Student: The target is a bacterial lytic transglycosylase domain-containing protein, with this sequence: MYNKNTSKAIFTYQASKKYSIDPKLLTILINSESSYKFTNHKLNFVKGLSGINEKIWNIPNTTILEQIHAGAYVFKHYLDRSNGDVLKALYRYKGLSKKGLRQAKLVYKIYKGE

The starting design is a nanobody: QVQLVESGGGMVQPGGSLRLSCAASGFTISTDPMSWVRRAPGKGPEWVSTIFDDSSRTNYADSVKGRFTISRDNAKNTLYLQMNSLKPEDTALYYCAAAGAKGPFDHWGQGTQVTVSS

The two are predicted to dock like this:
Amino acid sequence: MYNKNTSKAIFTYQASKKYSIDPKLLTILINSESSYKFTNHKLNFVKGLSGINEKIWNIPNTTILEQIHAGAYVFKHYLDRSNGDVLKALYRYKGLSKKGLRQAKLVYKIYKGE
Amino acid sequence: QVQLVESGGGMVQPGGSLRLSCAASGFTISTDPMSWVRRAPGKGPEWVSTIFDDSSRTNYADSVKGRFTISRDNAKNTLYLQMNSLKPEDTALYYCAAAGAKGPFDHWGQGTQVTVSS
């Protein structure tokens, strides 16, 4: 017996292990995109718990498991290209814009406990 | 600080061509997916095209396939959009942006206006 919150937590842990991401960081990131709830994204092709543009990223994004793993995949892509710098990777994930920077700083602040 | 400066827009007749440029500073565009987005009058943002960091993978909105070509010049840190066979429906303010997870609907630049009319 399990519930949806337990499954989402398990999937997040599995994705964090698969992609070598701190589980706390991945949880905060996904929470910032959807609060782990179905989100009706208004932007074309943006879908799922991790807010992934399906025209940009070629990765499965249909099931809850896939949606969480897609977020980890995209974040790992940017973490590697940022040489492990978490704030820079968050900025690239959120978008290199004023709004993206603001959102990245908010996630980073939560991650650091500030 | 990150800056993206779009240029190359203008007025052109239907069937004409334009080449848009996006000069980037404050980051290196070669390692990120980069996109063009446009806003037609009274409409929300519309994704146009994306080029991935290896340049071998490109993607286009159905409305521009076969007419537009995205490219980049890593030495100049500049993104391009070659627009051929322009139609009145292509009239819009065009922006470039890094294609984060959600795509490129937030941006730094002012955009460059493309107007296609007789």
């Amino acid at each position: 017996m399990y519930n949806k919150n337990t499954s989402k937590a398990i999937f997040t842990y599995q994705a964090s292990k698969k992609y070598s991401i701190d589980p706390k960081l991945l949880t905060i990131l996904i929470n910032s995109e959807s609060s782990y709830k179905f989100t009706n994204h208004k932007l074309n092709f943006v879908k799922g718990l991790s807010g992934i543009n399906e025209k940009i990223w070629n990765i499965p994004n249909t099931t809850i498991l896939e949606q969480i793993h897609a977020g980890a995949y995209v974040f790992k892509h940017y973490l590697d290209r940022s040489n492990g710098d978490v704030l820079k990777a968050l900025y690239r994930y959120k978008g290199l814009s004023k709004k993206g920077l603001r959102q990245a700083k908010l996630v980073y602040k939560i991650y650091k406990g500030e | 600080q990150v800056q993206l400066v779009e240029s190359g827009g203008g007025m052109v007749q239907p069937g004409g061509s334009l080449r848009l440029s996006c000069a980037a500073s404050g980051f290196t565009i070669s390692t990120d997916p980069m996109s063009w987005v446009r806003r037609a009058p009274g409409k929300g943002p519309e994704w146009v095209s994306t080029i991935f960091d290896d340049s071998s993978r490109t993607n286009y909105a159905d409305s521009v396939k076969g007419r537009f070509t995205i490219s980049r010049d890593n030495a100049k840190n500049t993104l391009y959009l070659q627009m051929n066979s322009l139609k009145p429906e292509d009239t819009a303010l065009y922006y470039c942006a890094a294609a984060g997870a959600k795509g490129p609907f937030d941006h730094w630049g002012q955009g460059t206006q493309v107007t296609v009319s007789s």

How does it sit on the target?

Tutor: Everything here is computed, not measured: each outcome comes from assessing the interface of a predicted structure. Numbering runs sequentially along each chain, without an antibody scheme.

The binder's CDR3 makes backbone hydrogen bonds from Ala99 through Lys102 to target Asn53, Trp57, Tyr78 and Tyr93. Binder Pro33, Thr50, Phe52 and Ala99 gather around target Ile56, while binder Phe27, Ala98 and Trp108 meet target Leu96. Binder Asp32, Asp53 and Lys102 form salt bridges with target Arg92, Arg81 and Glu33, respectively. This design is our first incumbent, the one a mutant is compared with.

Student: What does S35W in CDR1 do?

Tutor: It is predicted to weaken binding. Ser35 only grazes target Ile56, and there may be too little room for an indole ring. The mutant has no reliable pose to confirm that.

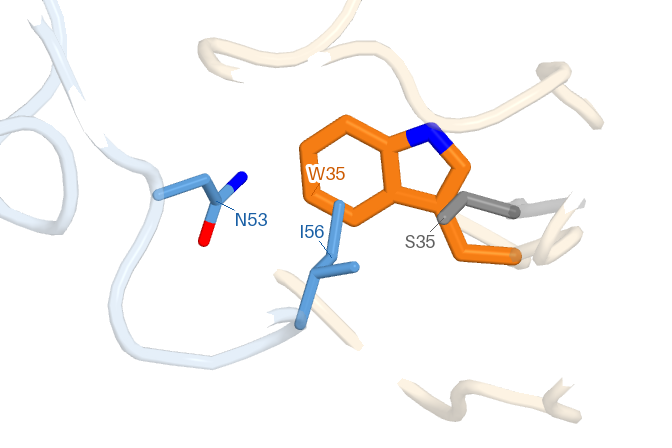
S35W beside target Asn53 and Ile56, with the old side chain gray, the new one orange and target residues blue. Throughout, dashed lines are the polar contacts of just the one model drawn; some don't hold up in repeat predictions, and the text doesn't count them.

Student: And D32G+D106F, in CDR1 and CDR3?

Tutor: Predicted affinity is lower. Glycine cannot keep Asp32's salt bridge to target Arg92, and phenylalanine puts a large ring where Asp106 rests against target Ser97. The mutant's placement is uncertain, and neither substitution can be blamed alone.

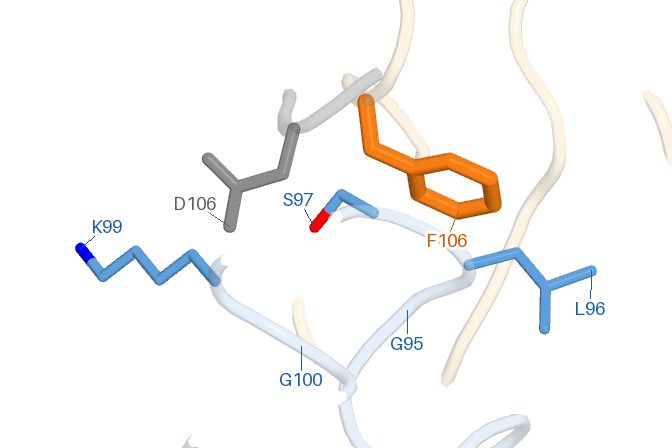
D106F with target Gly95, Leu96, Ser97, Lys99 and Gly100.

Student: How does K102H in CDR3 fare?

Tutor: Predicted binding is about the same, so the incumbent stays. Lys102 pairs with target Glu33 and touches Val46, but lies near the like charge of target Lys94. Histidine hydrogen-bonds to Glu33, lies against target Gly51 and Lys94, and keeps the backbone bond to Asn53. Binder Trp108 loses its hydrogen bond to target Leu96. The gains and losses may cancel.

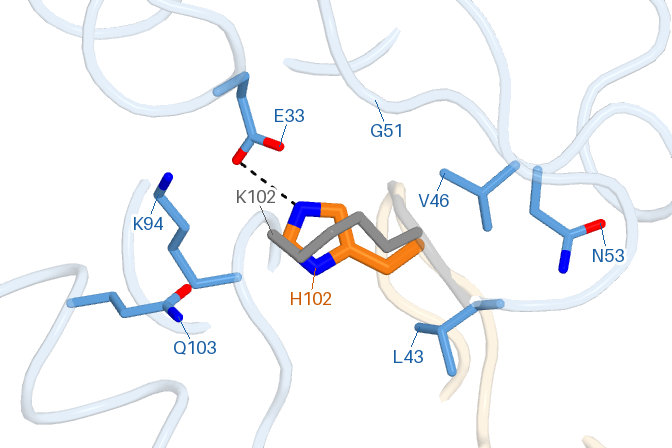
K102H among target Glu33, Val46, Gly51, Asn53 and Lys94.

Student: What about K102N?

Tutor: Predicted affinity is again essentially unchanged, and lysine is retained. Asparagine hydrogen-bonds to target Glu33 and the backbone of Gly51, with the bond to Asn53 intact, while binder Asp53 gains contact with target His77. A neutral polar partner for Glu33 appears to serve about as well as a charged one.

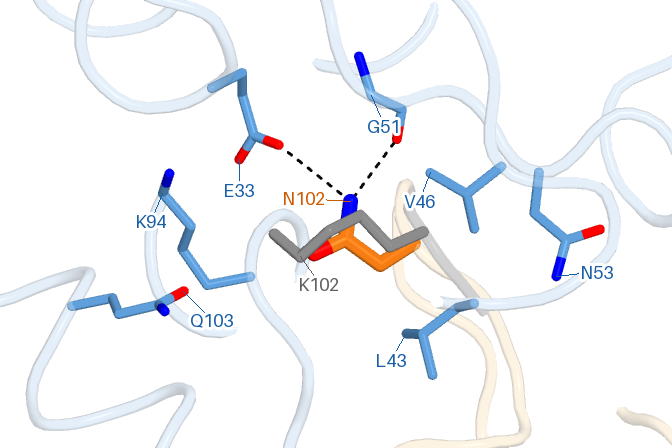
K102N among target Glu33, Gly51, Asn53 and Lys94.

Student: What happens with D53R in CDR2?

Tutor: This mutant is a far poorer predicted binder. Asp53 forms a salt bridge with target Arg81, so the substitution would bring two positive groups together. Repulsion and extra bulk are plausible causes, though no dependable pose emerges.

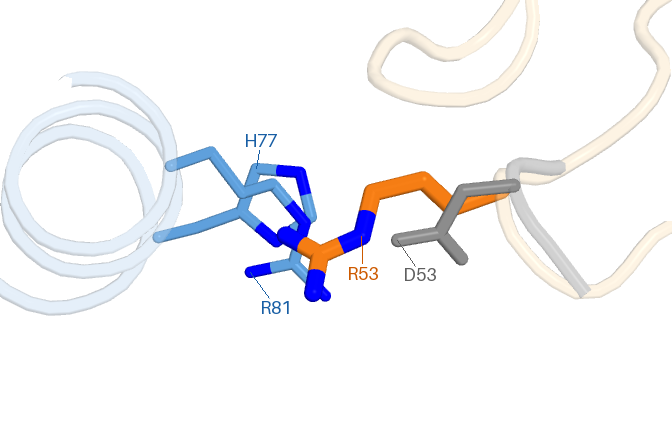
D53R, laid onto the incumbent's pose, near target His77 and Arg81.

Student: And T50R, also in CDR2?

Tutor: Predicted binding is much weaker. The compact Thr50 sits against target Ile56. A long, charged side chain probably fits badly against that hydrocarbon, since burying a charge is costly, but arginine's own contacts cannot be established.

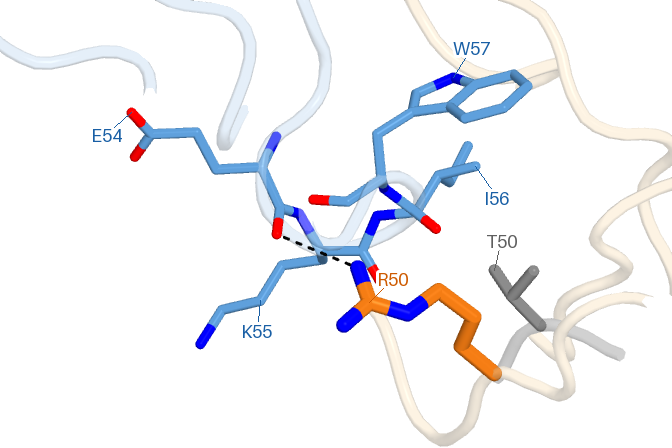
T50R near target Glu54, Lys55, Ile56 and Trp57.

Student: What comes of A101V in CDR3?

Tutor: It lowers predicted affinity. Ala101 nestles against target Tyr93 and makes backbone-to-backbone hydrogen bonds with target Asn53 and Tyr93. Such bonds need a close approach, which a branched valine might obstruct. With no trustworthy pose, that remains an inference.

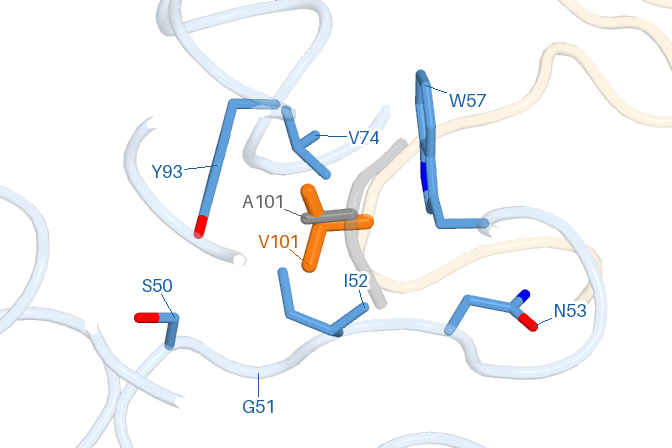
A101V with target Gly51, Ile52, Asn53, Trp57, Val74 and Tyr93.

Student: How about D32E+G100D?

Tutor: The pair is predicted to weaken binding. In the incumbent, Asp32 pairs with target Arg92, and the backbone of Gly100 bonds to target Trp57. One substitution lengthens an acid, and the other adds an acid where there is no side chain. The mutant cannot be placed with confidence, and this comparison does not separate the two.

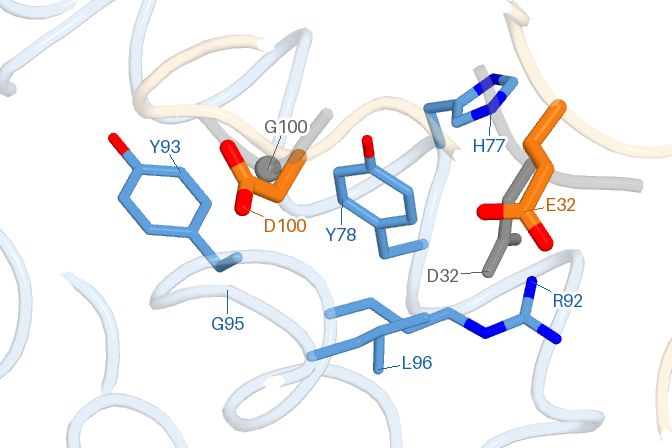
D32E+G100D with target His77, Tyr78, Arg92, Tyr93, Gly95 and Leu96.

Student: What does T31I in CDR1 do?

Tutor: It leaves predicted binding about level and is not carried forward. Thr31 touches target Arg81 and bonds to it through the backbone. Isoleucine lies against target Arg81 and Arg92, its backbone bond moves to target His77, and binder Phe52 picks up target Trp57. The position seems to tolerate either a polar or a nonpolar branched residue.

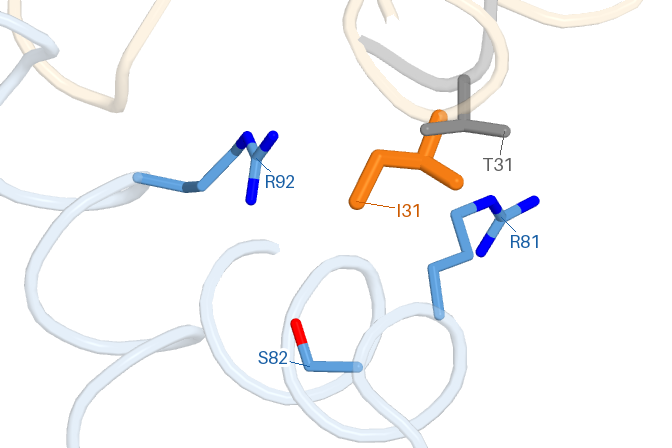
T31I beside target Arg81, Ser82 and Arg92.

Student: And G100Y in CDR3?

Tutor: That gives a poorer predicted binder. Gly100 lies in the stretch whose backbone bonds to the target, in its case to Trp57. A tyrosine ring may be too large to allow that approach, although the mutant's position is unresolved.

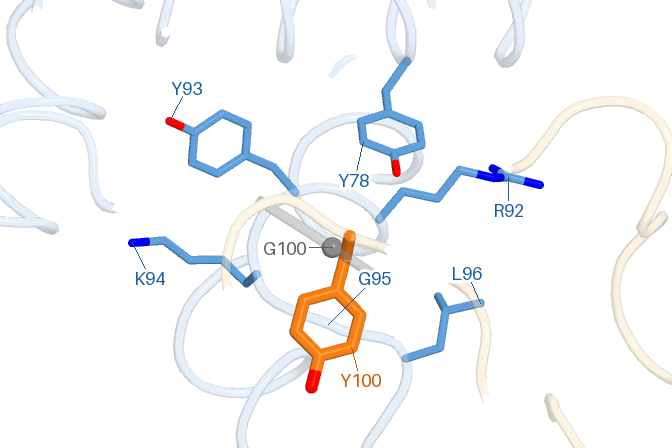
G100Y with target Tyr78, Arg92, Tyr93, Lys94, Gly95 and Leu96.

Student: What about D32E alone?

Tutor: Predicted affinity hardly moves, so Asp32 stays. Glutamate preserves the salt bridge to target Arg92 and adds packing against it and Leu96. Binder Thr31 switches its backbone bond from target Arg81 to Arg92, and binder Phe52 and Ala101 gain contacts with target Trp57. Because D32E is tolerated, G100D is the likelier cause of the loss in D32E+G100D.

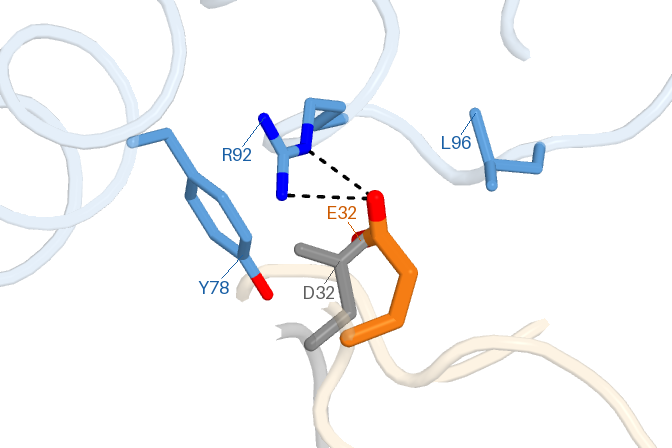
D32E beside target Tyr78, Arg92 and Leu96.

Student: How does A101V+K102H compare?

Tutor: Predicted binding is weaker than the incumbent's. Ala101 and Lys102 both hold target Asn53 through their backbones, and no clear pose shows what becomes of those bonds. Alone, K102H is neutral and A101V is unfavorable, so valine is probably responsible.

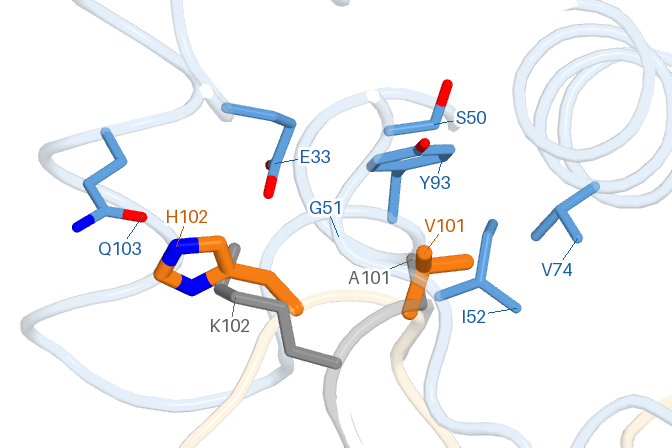
A101V+K102H with target Glu33, Gly51, Ile52, Val74 and Tyr93.

Student: And A101R?

Tutor: Predicted affinity is lower here too. Arginine replaces the methyl group lying against target Tyr93 with a long, charged chain, and its contacts are uncertain. Valine and arginine differ greatly in chemistry but both exceed alanine in size, which suggests that space is the constraint.

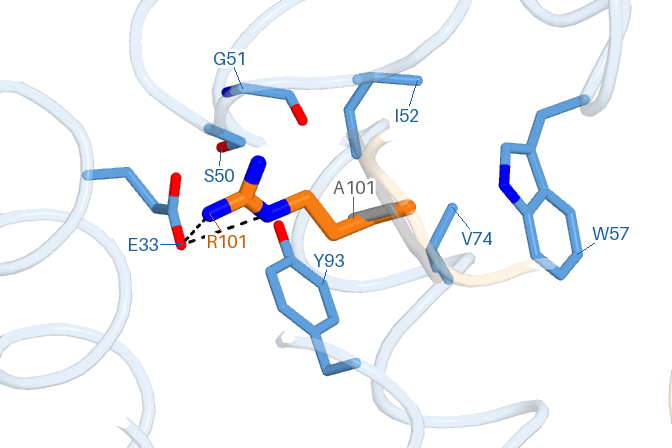
A101R with target Glu33, Ile52, Trp57, Val74 and Tyr93.

Student: What happens with P33V+A99V, in CDR1 and CDR3?

Tutor: This mutant is a better predicted binder and becomes the incumbent. Pro33 touches target Ile56 and Trp57, whereas Val33 touches Trp57 and His77. Val99 retains alanine's contact with target Ile56 and backbone bond to Tyr78, and also reaches Trp57.

Elsewhere, binder Trp47, Phe52 and Asp53 gain packing against target Ile56, Trp57 and Arg81, respectively, and binder Lys102 is no longer close to target Lys94. Fuller hydrophobic coverage of Ile56 and Trp57 may explain the gain, but the credit belongs to the pair.

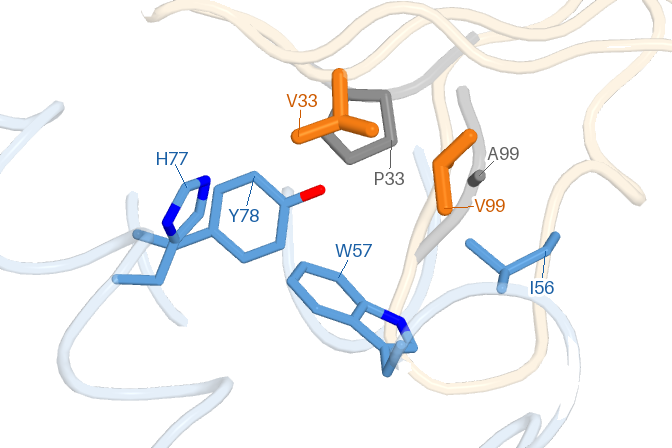
P33V+A99V with target Ile56, Trp57, His77 and Tyr78.

Student: From there, what does V99I+D106H in CDR3 do?

Tutor: It is predicted to weaken binding, so both substitutions are dropped. Ile99 keeps target Ile56 and the bond to Tyr78 but loses valine's contact with Trp57. In the incumbent, Asp106 touches target Gly95 and Ser97 and hydrogen-bonds to the latter, while histidine finds no lasting partner. Binder Ala101 also loses a backbone bond to target Trp57, and binder Pro104 leaves Ile56, though binder Phe105 gains target Leu96. Either substitution, or both, could be at fault.

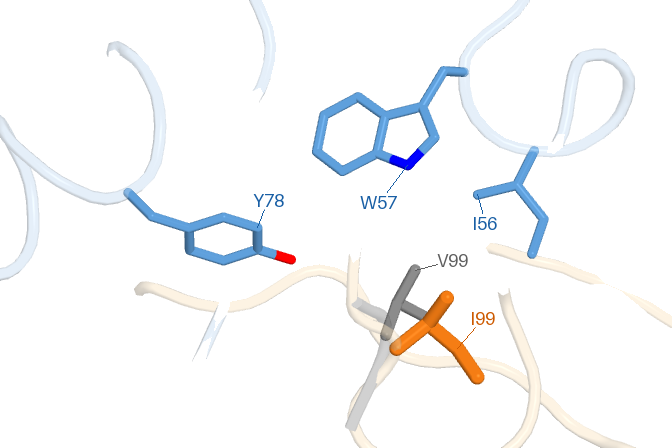
V99I beside target Ile56, Trp57 and Tyr78.

Student: How about G100S?

Tutor: Predicted binding is stronger, and Ser100 joins the two valines in the incumbent. Like glycine, serine bonds to target Trp57 through its backbone, so its own contacts do not explain the gain. Binder His107 now rests against target Leu96 and hydrogen-bonds to its backbone. Perhaps a small side chain steadies the loop while fitting where tyrosine, and probably aspartate, do not.

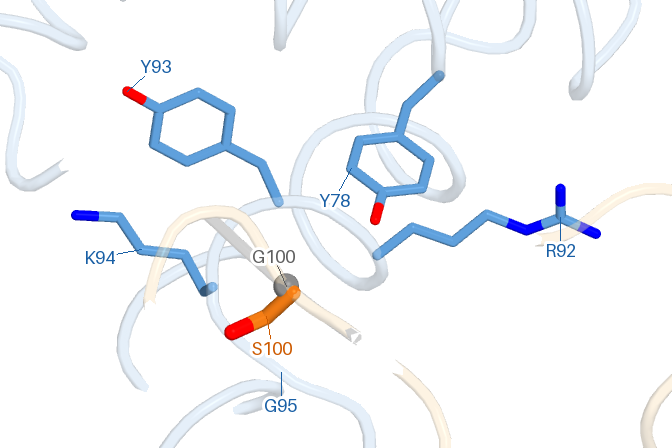
G100S with target Tyr78, Arg92, Tyr93, Lys94 and Gly95.

Student: And D32N in CDR1?

Tutor: Predicted affinity is higher, making this the new incumbent. The salt bridge to target Arg92 goes, and asparagine settles against target Tyr78. Binder Val33 gains a backbone bond to Tyr78, and binder Asp53 a hydrogen bond to target His77. Binder His107 loses its bond to target Leu96 but gains contact with Ser97. Since D32E keeps the bridge without a benefit, the charge seems dispensable, and the amide may let neighboring residues fit more closely.

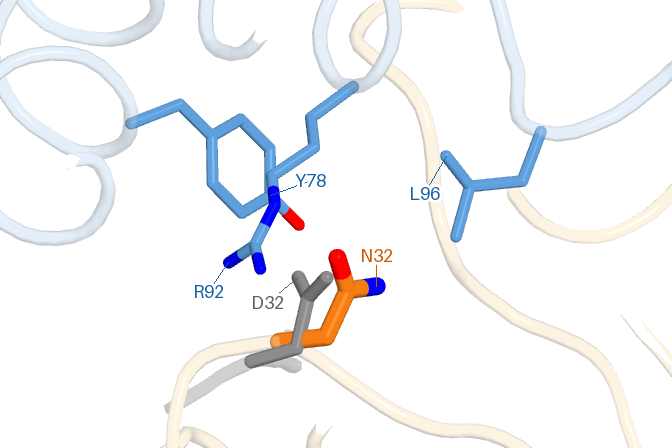
D32N beside target Tyr78, Arg92 and Leu96.

Student: What does D53N in CDR2 do?

Tutor: It makes a poorer predicted binder, so Asp53 stays. Asparagine keeps both the hydrogen bond to target His77 and the packing against Arg81, but loses the salt bridge to Arg81. With the shape nearly unchanged, this points to the negative charge, in agreement with D53R. The same acid-to-amide change thus has opposite effects at binder positions 32 and 53.

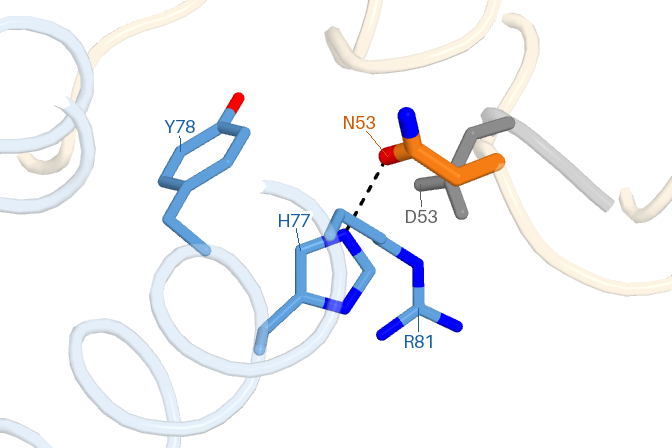
D53N beside target His77, Tyr78 and Arg81.

Student: Which design comes out best overall?

Tutor: The one carrying D32N+P33V+A99V+G100S. It is a far better predicted binder than the start, although confidence in its modelled interface is only moderate. Its sequence is: QVQLVESGGGMVQPGGSLRLSCAASGFTISTNVMSWVRRAPGKGPEWVSTIFDDSSRTNYADSVKGRFTISRDNAKNTLYLQMNSLKPEDTALYYCAAVSAKGPFDHWGQGTQVTVSS

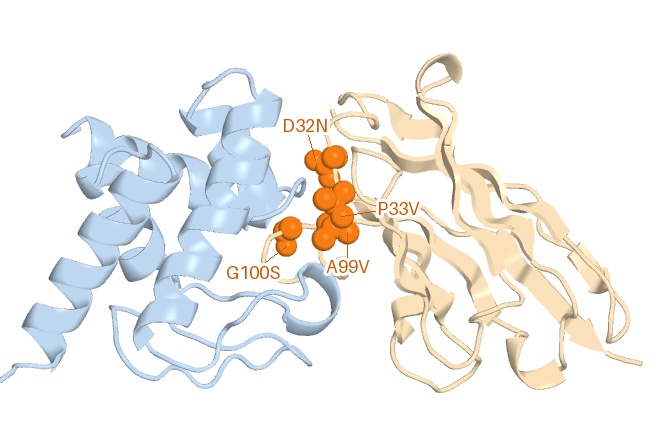
The whole final complex, with the target pale blue, the binder pale orange and the side chains that differ from the start as orange spheres.

Student: So what does this target want from a binder?

Tutor: The predictions favor hydrophobic cover over target Ile56 and Trp57, supplied by the binder's Val33 and Val99 together with Trp47, Thr50, Phe52 and Pro104. They also favor a CDR3 backbone close enough to bond to target Asn53, Trp57, Tyr78 and Tyr93, with small residues at its center: serine at 100 and alanine at 101. A second patch, target Leu96 and Ser97, is met by binder Val2, Phe27, Ala98, Asp106 and His107.

Among the binder's polar positions, they favor an acid at 53 facing target Arg81, a neutral asparagine at 32 against target Tyr78, and a hydrogen-bond donor at 102 for target Glu33, whether lysine, histidine or asparagine.

They weigh most heavily against arginine at binder position 50 or 53, and also against neutralizing 53, tryptophan at 35, tyrosine or probably aspartate at 100, and enlarging 101. Replacing binder Asp106 is doubtful too, though that evidence comes only from paired substitutions.